Engineer: The starting design is an 80-residue minibinder against a Staphylococcus TetR/AcrR family transcriptional regulator C-terminal domain-containing protein.

Target: MQQGVKIWFAFFEENKAFFTKLFSIQYSDKYKKNLRTFMEKEFEKKIPYEEGLNQKLDDYVYLTFISNGMLRLIDLYLSADSPYQETLISEVSKLMQIITDPNIGSEQ

Starting binder: SKEDDAAFLATVRKMRAGLEARGGKVNKNDVFEILREVGVEDEDELLIYFFLLKGDVDDDDAEVNFKEFIDDMLEDLESQ

Co-folded model of the target and the binder:
């Protein structure tokens, strides 16, 4: 999961000029919606194989939350200065580890 | 930056040339071909770009509205 987050942000970094401009145009909302839908499908594929918080929630609630949250975090990443970009990668990796940790909520 | 804007504009113009070379109508394979021509090599990246441009759930029969994408991008850049 942590490595998957790094791969995602590396993709957006490698394509930063394109996505920064795409997210800044007057018509950006429809392309952001398309990206959100793509991420929603990718997260949906992983639900059967992860045992964390994402298994304890209704699929629709989880997918709605995580896809919109990730879209906003990507947008924030693209607009952030370099030091904060590294913080974002680290913090999002922690978030995804928490969400997919089978032991979360099993402590007494 | 101005360098980022120039690179972006060059990329969009190359995509437009690829669309025009194919008569203005493109399917999934045509889109992948155009994207490879502008430097998108990784298959996962090709899929992300494809979903960005196609949108929605109608995967099998979708003609990609590549012209709309190009027009959206160029209209913003060419605005006075």
């Amino acid at each position: 999961m942590q490595q998957g987050v790094k791969i995602w942000f590396a993709f957006f970094e490698e394509n930063k000029a394109f996505f920064t401009k795409l997210f800044s145009i007057q018509y950006s909302d429809k392309y952001k919606k398309n990206l959100r839908t793509f991420m929603e499908k990718e997260f949906e594929k992983k639900i059967p194989y992860e045992e964390g918080l994402n298994q304890k929630l209704d699929d629709y609630v989880y997918l709605t939350f995580i896809s919109n949250g990730m879209l906003r975090l990507i947008d924030l990443y693209l607009s952030a200065d370099s030091p904060y970009q590294e913080t974002l990668i680290s913090e999002v990796s922690k978030l995804m580890q928490i969400i997919t940790d089978p032991n979360i909520g099993s402590e007494q | 930056s101005k360098e980022d804007d120039a690179a972006f504009l060059a990329t969009v113009r190359k995509m437009r040339a690829g669309l025009e070379a194919r008569g203005g109508k493109v399917n999934k394979n045509d889109v992948f071909e155009i994207l490879r021509e502008v430097g998108v090599e990784d298959e996962d990246e090709l899929l992300i770009y494809f979903f960005l441009l196609k949108g929605d759930v109608d995967d099998d029969d979708a003609e990609v509205n590549f012209k709309e994408f190009i027009d959206d991008m160029l209209e913003d850049l060419e605005s006075q």

How does it sit?

Analyst: Binder helix 3 lays I48, Y49, F51 and L52 across a hydrophobic patch that includes target F11, F18, F19 and F38. Helix 4 covers target L22, I25, Y27 and Y31, while binder acids pair with target K21 and K30. All structures and outcomes here are computed, so treat them as plausible estimates rather than measurements.

Engineer: With that as the template, what does I48V do?

Analyst: Binder I48 rests against target F11 and F38. The substitution is predicted to be neutral, so the template stays. Valine reaches both rings, suggesting that the extra carbon is dispensable.

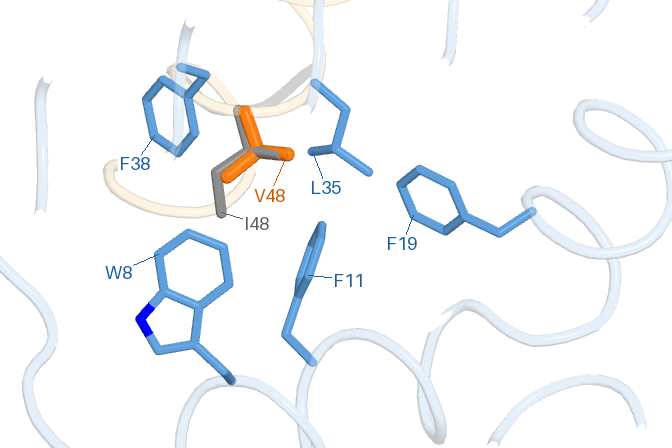
I48V near target W8, F11 and F38, with the old side chain gray, the new one orange and target residues blue. Each close-up shows one of several predicted models, with close polar atoms joined by dashes; a bond that most other predictions lack is treated as absent in the text.

Engineer: And F51M, further along helix 3?

Analyst: The phenylalanine meets target F38 and K41. This candidate ranks about the same and is set aside. Methionine retains only the F38 contact.

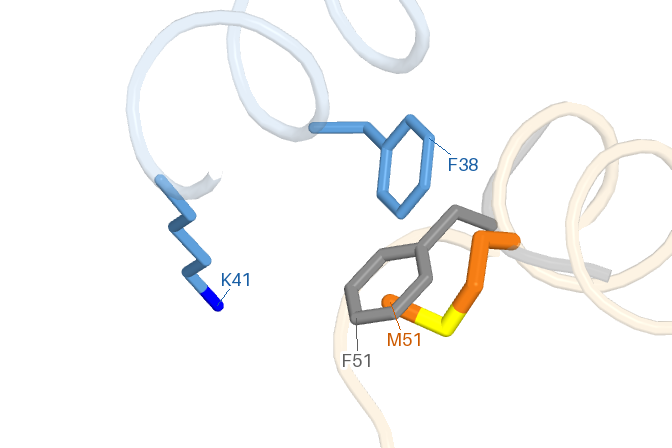
F51M beside target F38 and K41.

Engineer: What about F51Y?

Analyst: It replaces the same ring against target F38 and K41, and predicted binding is essentially unchanged. Tyrosine also keeps only F38, so contact with K41 from here seems to matter little. F51 stays.

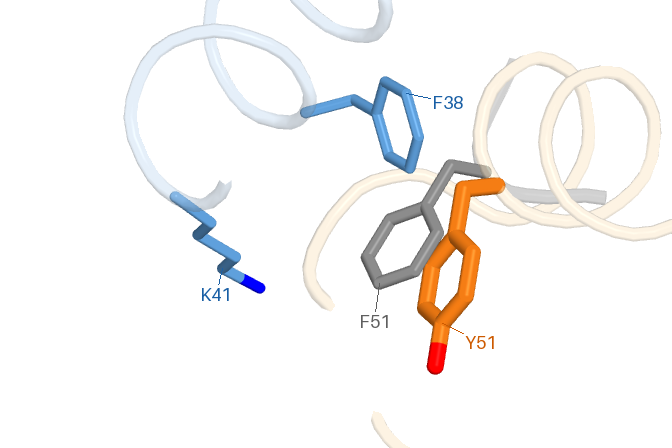
F51Y beside target F38 and K41.

Engineer: How do D44Y and E45D fare together?

Analyst: In helix 3, D44 has no stable partner, while E45 touches target F11 near the like-charged E14. The pair ranks better and becomes the template. Y44 lies against target I7 and F38 and hydrogen-bonds to W8 and E42, while D45 keeps glutamate's neighbours. Tyrosine's ring and hydroxyl plausibly suit this partly polar site, though this candidate alone cannot separate the two substitutions.

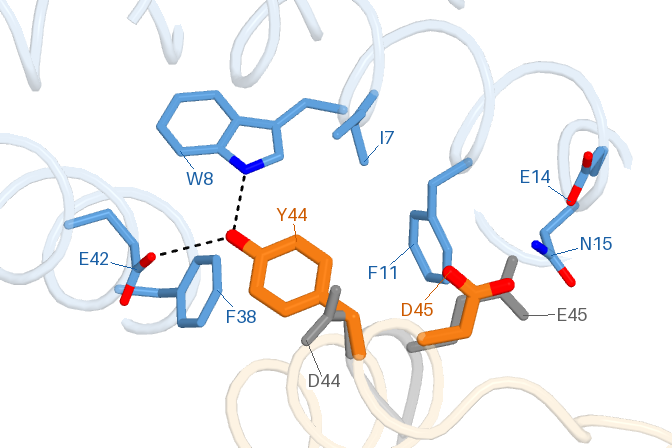
D44Y and E45D among target I7, W8, F11, E14, F38 and E42.

Engineer: What happens with F69L in helix 4?

Analyst: Binder F69 spans target F18 and Y31. Predicted binding is far weaker, so F69 stays. Leucine reaches only Y31 and the binder shifts: its L46 and F50 come into contact, but Y44 loses both hydrogen bonds and its hold on target F38. The ring probably helps set the binder's orientation.

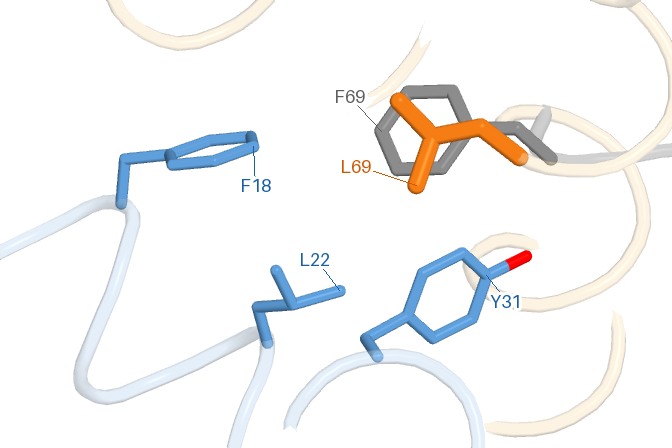
F69L near target F18, L22 and Y31.

Engineer: And L53N?

Analyst: L53, in helix 3, only grazes target N34. The candidate ranks worse and is dropped. Asparagine finds no lasting partner, the binder moves, and Y44 loses those same contacts. Leucine may support the binder's own fold in a way a polar residue cannot.

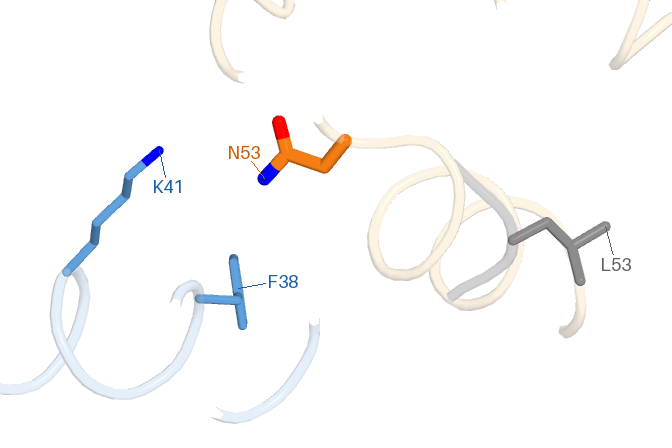
L53N near target F38 and K41, with the old binder laid onto the new pose.

Engineer: What does removing a charge with D76N do?

Analyst: D76, in helix 4, leans on target I25. The ranking hardly moves, and the template stands. Asparagine makes no consistent contact, binder E75 loses its hydrogen bond to target Y27, and binder L77 leaves target K21. These contacts appear to contribute little.

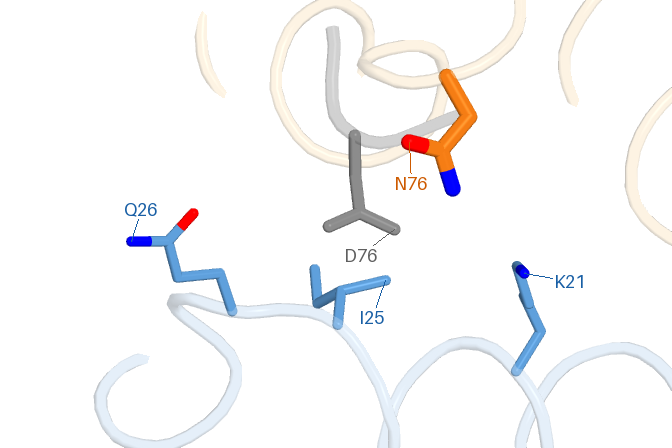
D76N near target K21, I25 and Q26.

Engineer: Back in helix 3, how about I48Y?

Analyst: Isoleucine sits against target F11 and F38. This substitution is predicted to be deleterious and is not kept. Tyrosine retains both and hydrogen-bonds to target W8, but binder Y44 loses target F38 and E42, and binder Y49 loses target F19. Since valine is tolerated, the likely problem is a large ring crowding its neighbours.

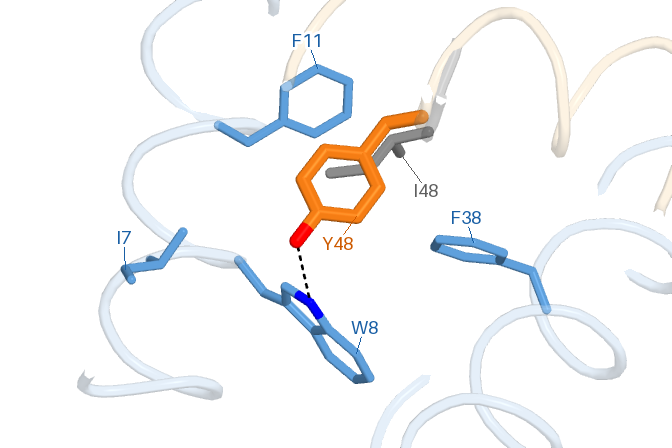
I48Y among target I7, W8, F11 and F38.

Engineer: And D72W in helix 4?

Analyst: The aspartate touches target Y27, forms a salt bridge with K30 and hydrogen-bonds to Y31. Predicted binding is weaker, so D72 remains. Tryptophan spreads across target F18, K21, L22, I25, S28 and Y31, while binder M73 loses L22 and Y31. It seems to sacrifice well-matched polar pairs for surface that a neighbour already partly covers.

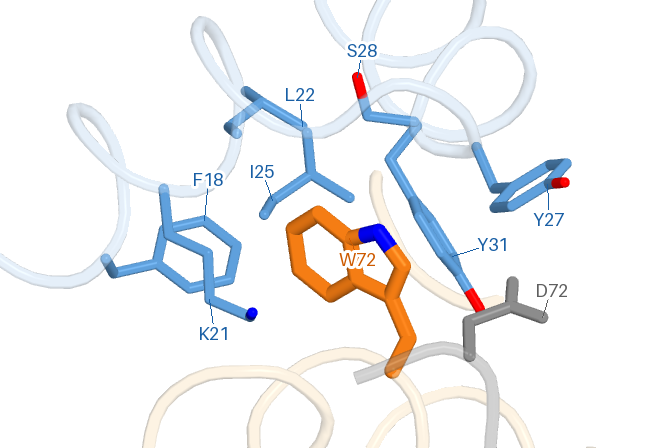
D72W among target F18, K21, L22, I25, Y27 and Y31.

Engineer: What about D5K with G55N?

Analyst: D5, in helix 1, forms a salt bridge with target K21, and loop residue G55 brushes target N34. The candidate ranks far worse and is discarded. No reliable binding arrangement emerges. Lysine could repel K21, or the loop could need glycine's flexibility, but neither effect is isolated.

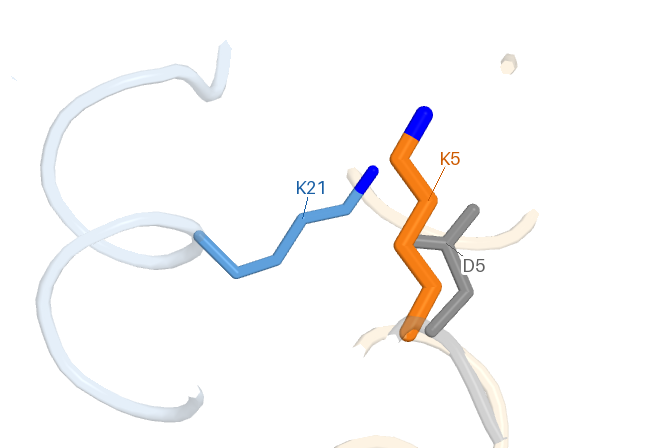
D5K near target K21, with the variant laid onto the earlier design's pose.

Engineer: How does L52V compare?

Analyst: In the template, this helix 3 leucine contacts target F19 and L35, with a backbone hydrogen bond to N34. Predicted binding is far stronger, making this the new template. Valine keeps all three and adds target Y31, while binder F8 gains target L22 and binder L53 gains target F18. A shorter side chain may let the surfaces settle closer.

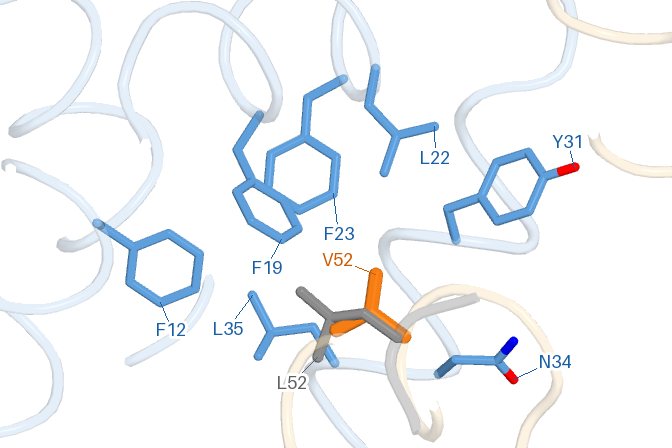
L52V among target F19, L22, F23, Y31, N34 and L35.

Engineer: And F8I in helix 1?

Analyst: F8 lies against target F18, K21 and L22. The substitution is predicted to be beneficial and is carried forward. Isoleucine meets target A17, F18 and K21. Binder F69, D72 and M73 gain target L22, Y31 and F18 respectively, although binder T11 and M15 leave F18 and M73 leaves Y31. Less bulk here perhaps lets helix 4 fit more snugly.

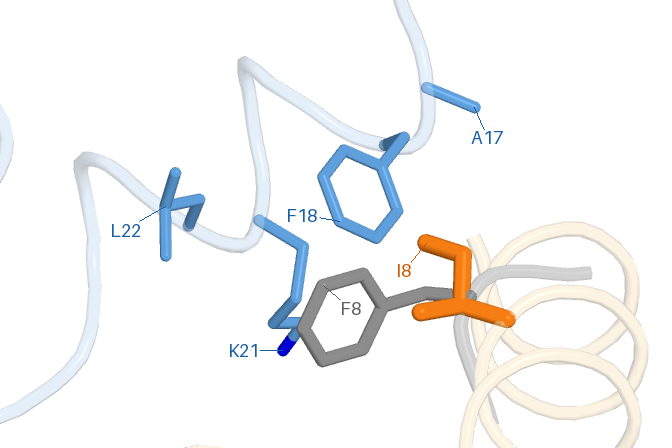
F8I beside target A17, F18, K21 and L22.

Engineer: What if D45E restores the glutamate?

Analyst: Binder D45 touches target F11, close to E14. The candidate ranks level with the template, so D45 stays. Glutamate has the same contact and the same charge mismatch, which points to D44Y as the source of the earlier pair's gain.

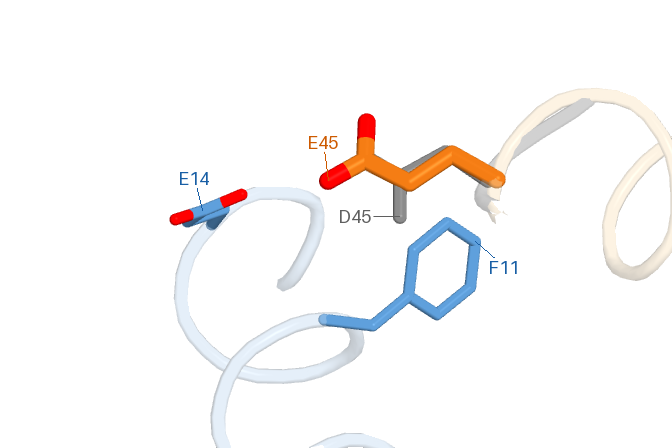
D45E near target F11 and E14.

Engineer: What does Y49F change?

Analyst: Y49, in helix 3, nestles among target F11, N15, F18 and F19, hydrogen-bonding to N15. Removing its hydroxyl is predicted to be neutral, and the template keeps tyrosine. Phenylalanine holds all four neighbours without the bond, so the ring probably does most of the work.

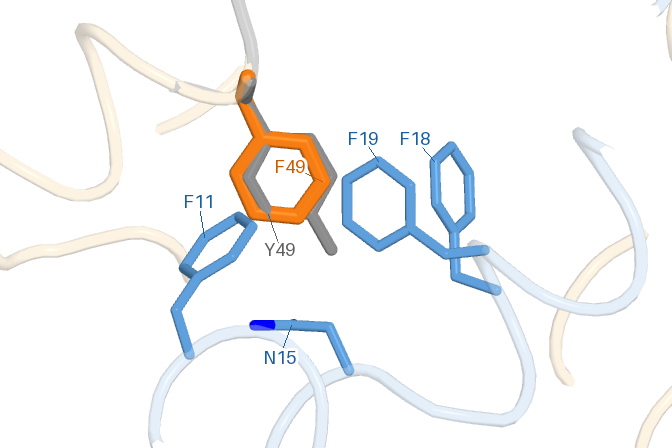
Y49F among target F11, N15, F18 and F19.

Engineer: And Y49K together with D76W?

Analyst: Y49 occupies that aromatic patch, while binder D76 now pairs with target K21 and touches I25. Predicted binding is much weaker, and neither is kept. The binder cannot be placed with confidence. Burying lysine among phenylalanines is a plausible cause, but the bulky tryptophan may also contribute.

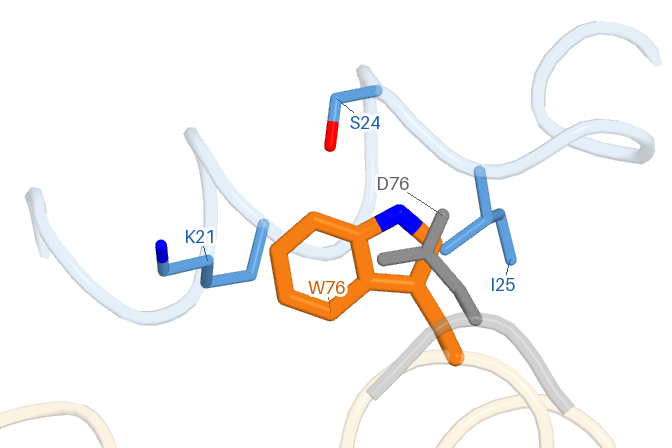
D76W near target K21, S24 and I25.

Engineer: How about D45N with K54S, both in helix 3?

Analyst: D45 sits on target F11 near E14, and K54 just skims target N34. Together they are predicted to be neutral and are not adopted. N45 keeps F11 without the like-charge pairing, S54 still skims N34, and binder E68 gains packing against target K30. Repulsion from E14 therefore looks minor.

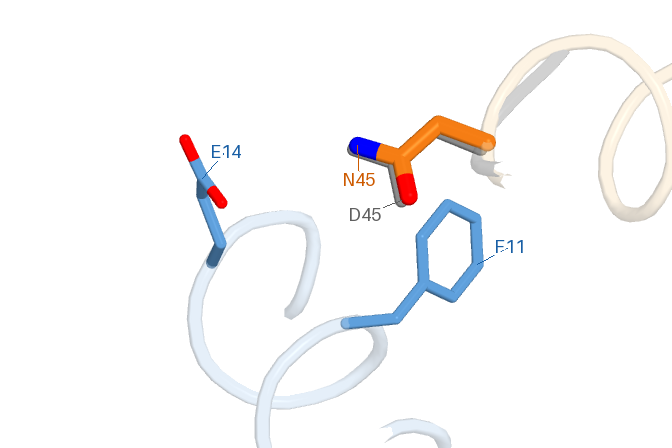
D45N near target F11 and E14.

Engineer: What about L47V?

Analyst: This helix 3 leucine rests on target F38. Predicted binding holds steady, and L47 stays. Valine scarcely reaches the ring, perhaps at little cost because binder Y44, I48 and F51 also cover it.

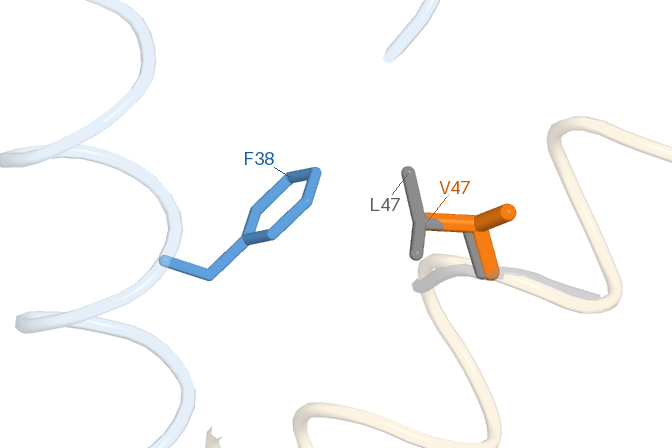
L47V beside target F38.

Engineer: And D4E?

Analyst: D4, in helix 1, touches target A17. The candidate ranks about equal, leaving the template unchanged. Glutamate keeps both the charge and the contact, so the added length seems unimportant.

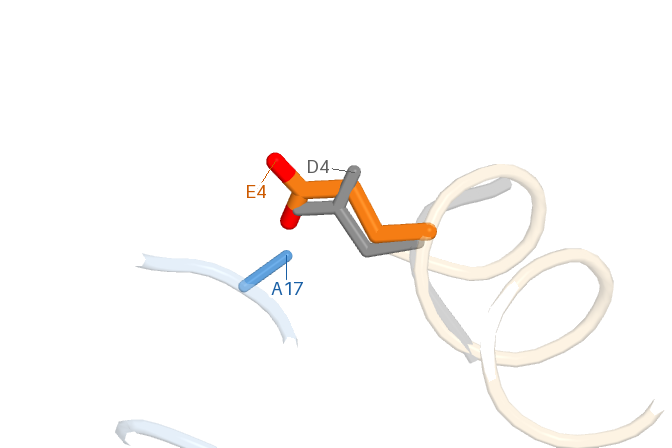
D4E beside target A17.

Engineer: Which candidate is best overall?

Analyst: The one carrying F8I, D44Y, E45D and L52V. It ranks far better than the start, with a confidently predicted interface.

Its sequence: SKEDDAAILATVRKMRAGLEARGGKVNKNDVFEILREVGVEDEYDLLIYFFVLKGDVDDDDAEVNFKEFIDDMLEDLESQ

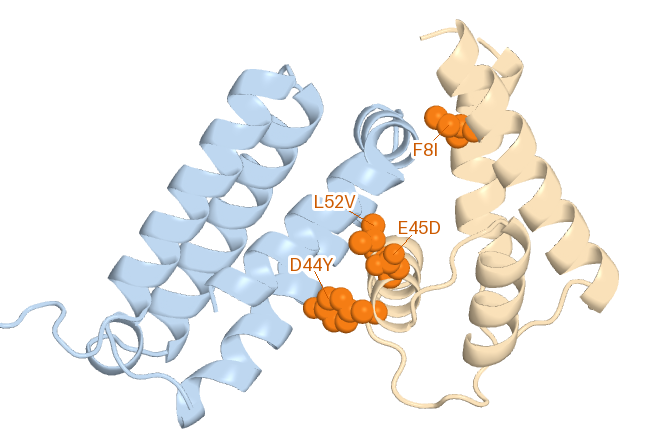
The whole final complex, with the target pale blue, the binder pale orange and side chains that differ from the start as orange spheres.

Engineer: So what does this target want from a binder?

Analyst: The predictions favor hydrophobic side chains sized to fit its aromatic surface. That means compact, branched residues at binder positions 8, 48 and 52, rings at 49 and 69 around target F18, and tyrosine at 44 to reach target W8 and E42. They also favor aspartate at 72 facing target K30 and Y31, leucine at 53 and, less certainly, an acid at 5 facing target K21.

Binder positions 4, 45, 47, 51 and 76 tolerate conservative substitutions. The predictions disfavor large rings at 48 or 72, shrinking F69 and making L53 polar. Lysine at 5 or 49 is suspect too, though each appears only alongside another substitution. A larger side chain can gain contacts of its own while costing its neighbours theirs, so judge the fit across the whole interface.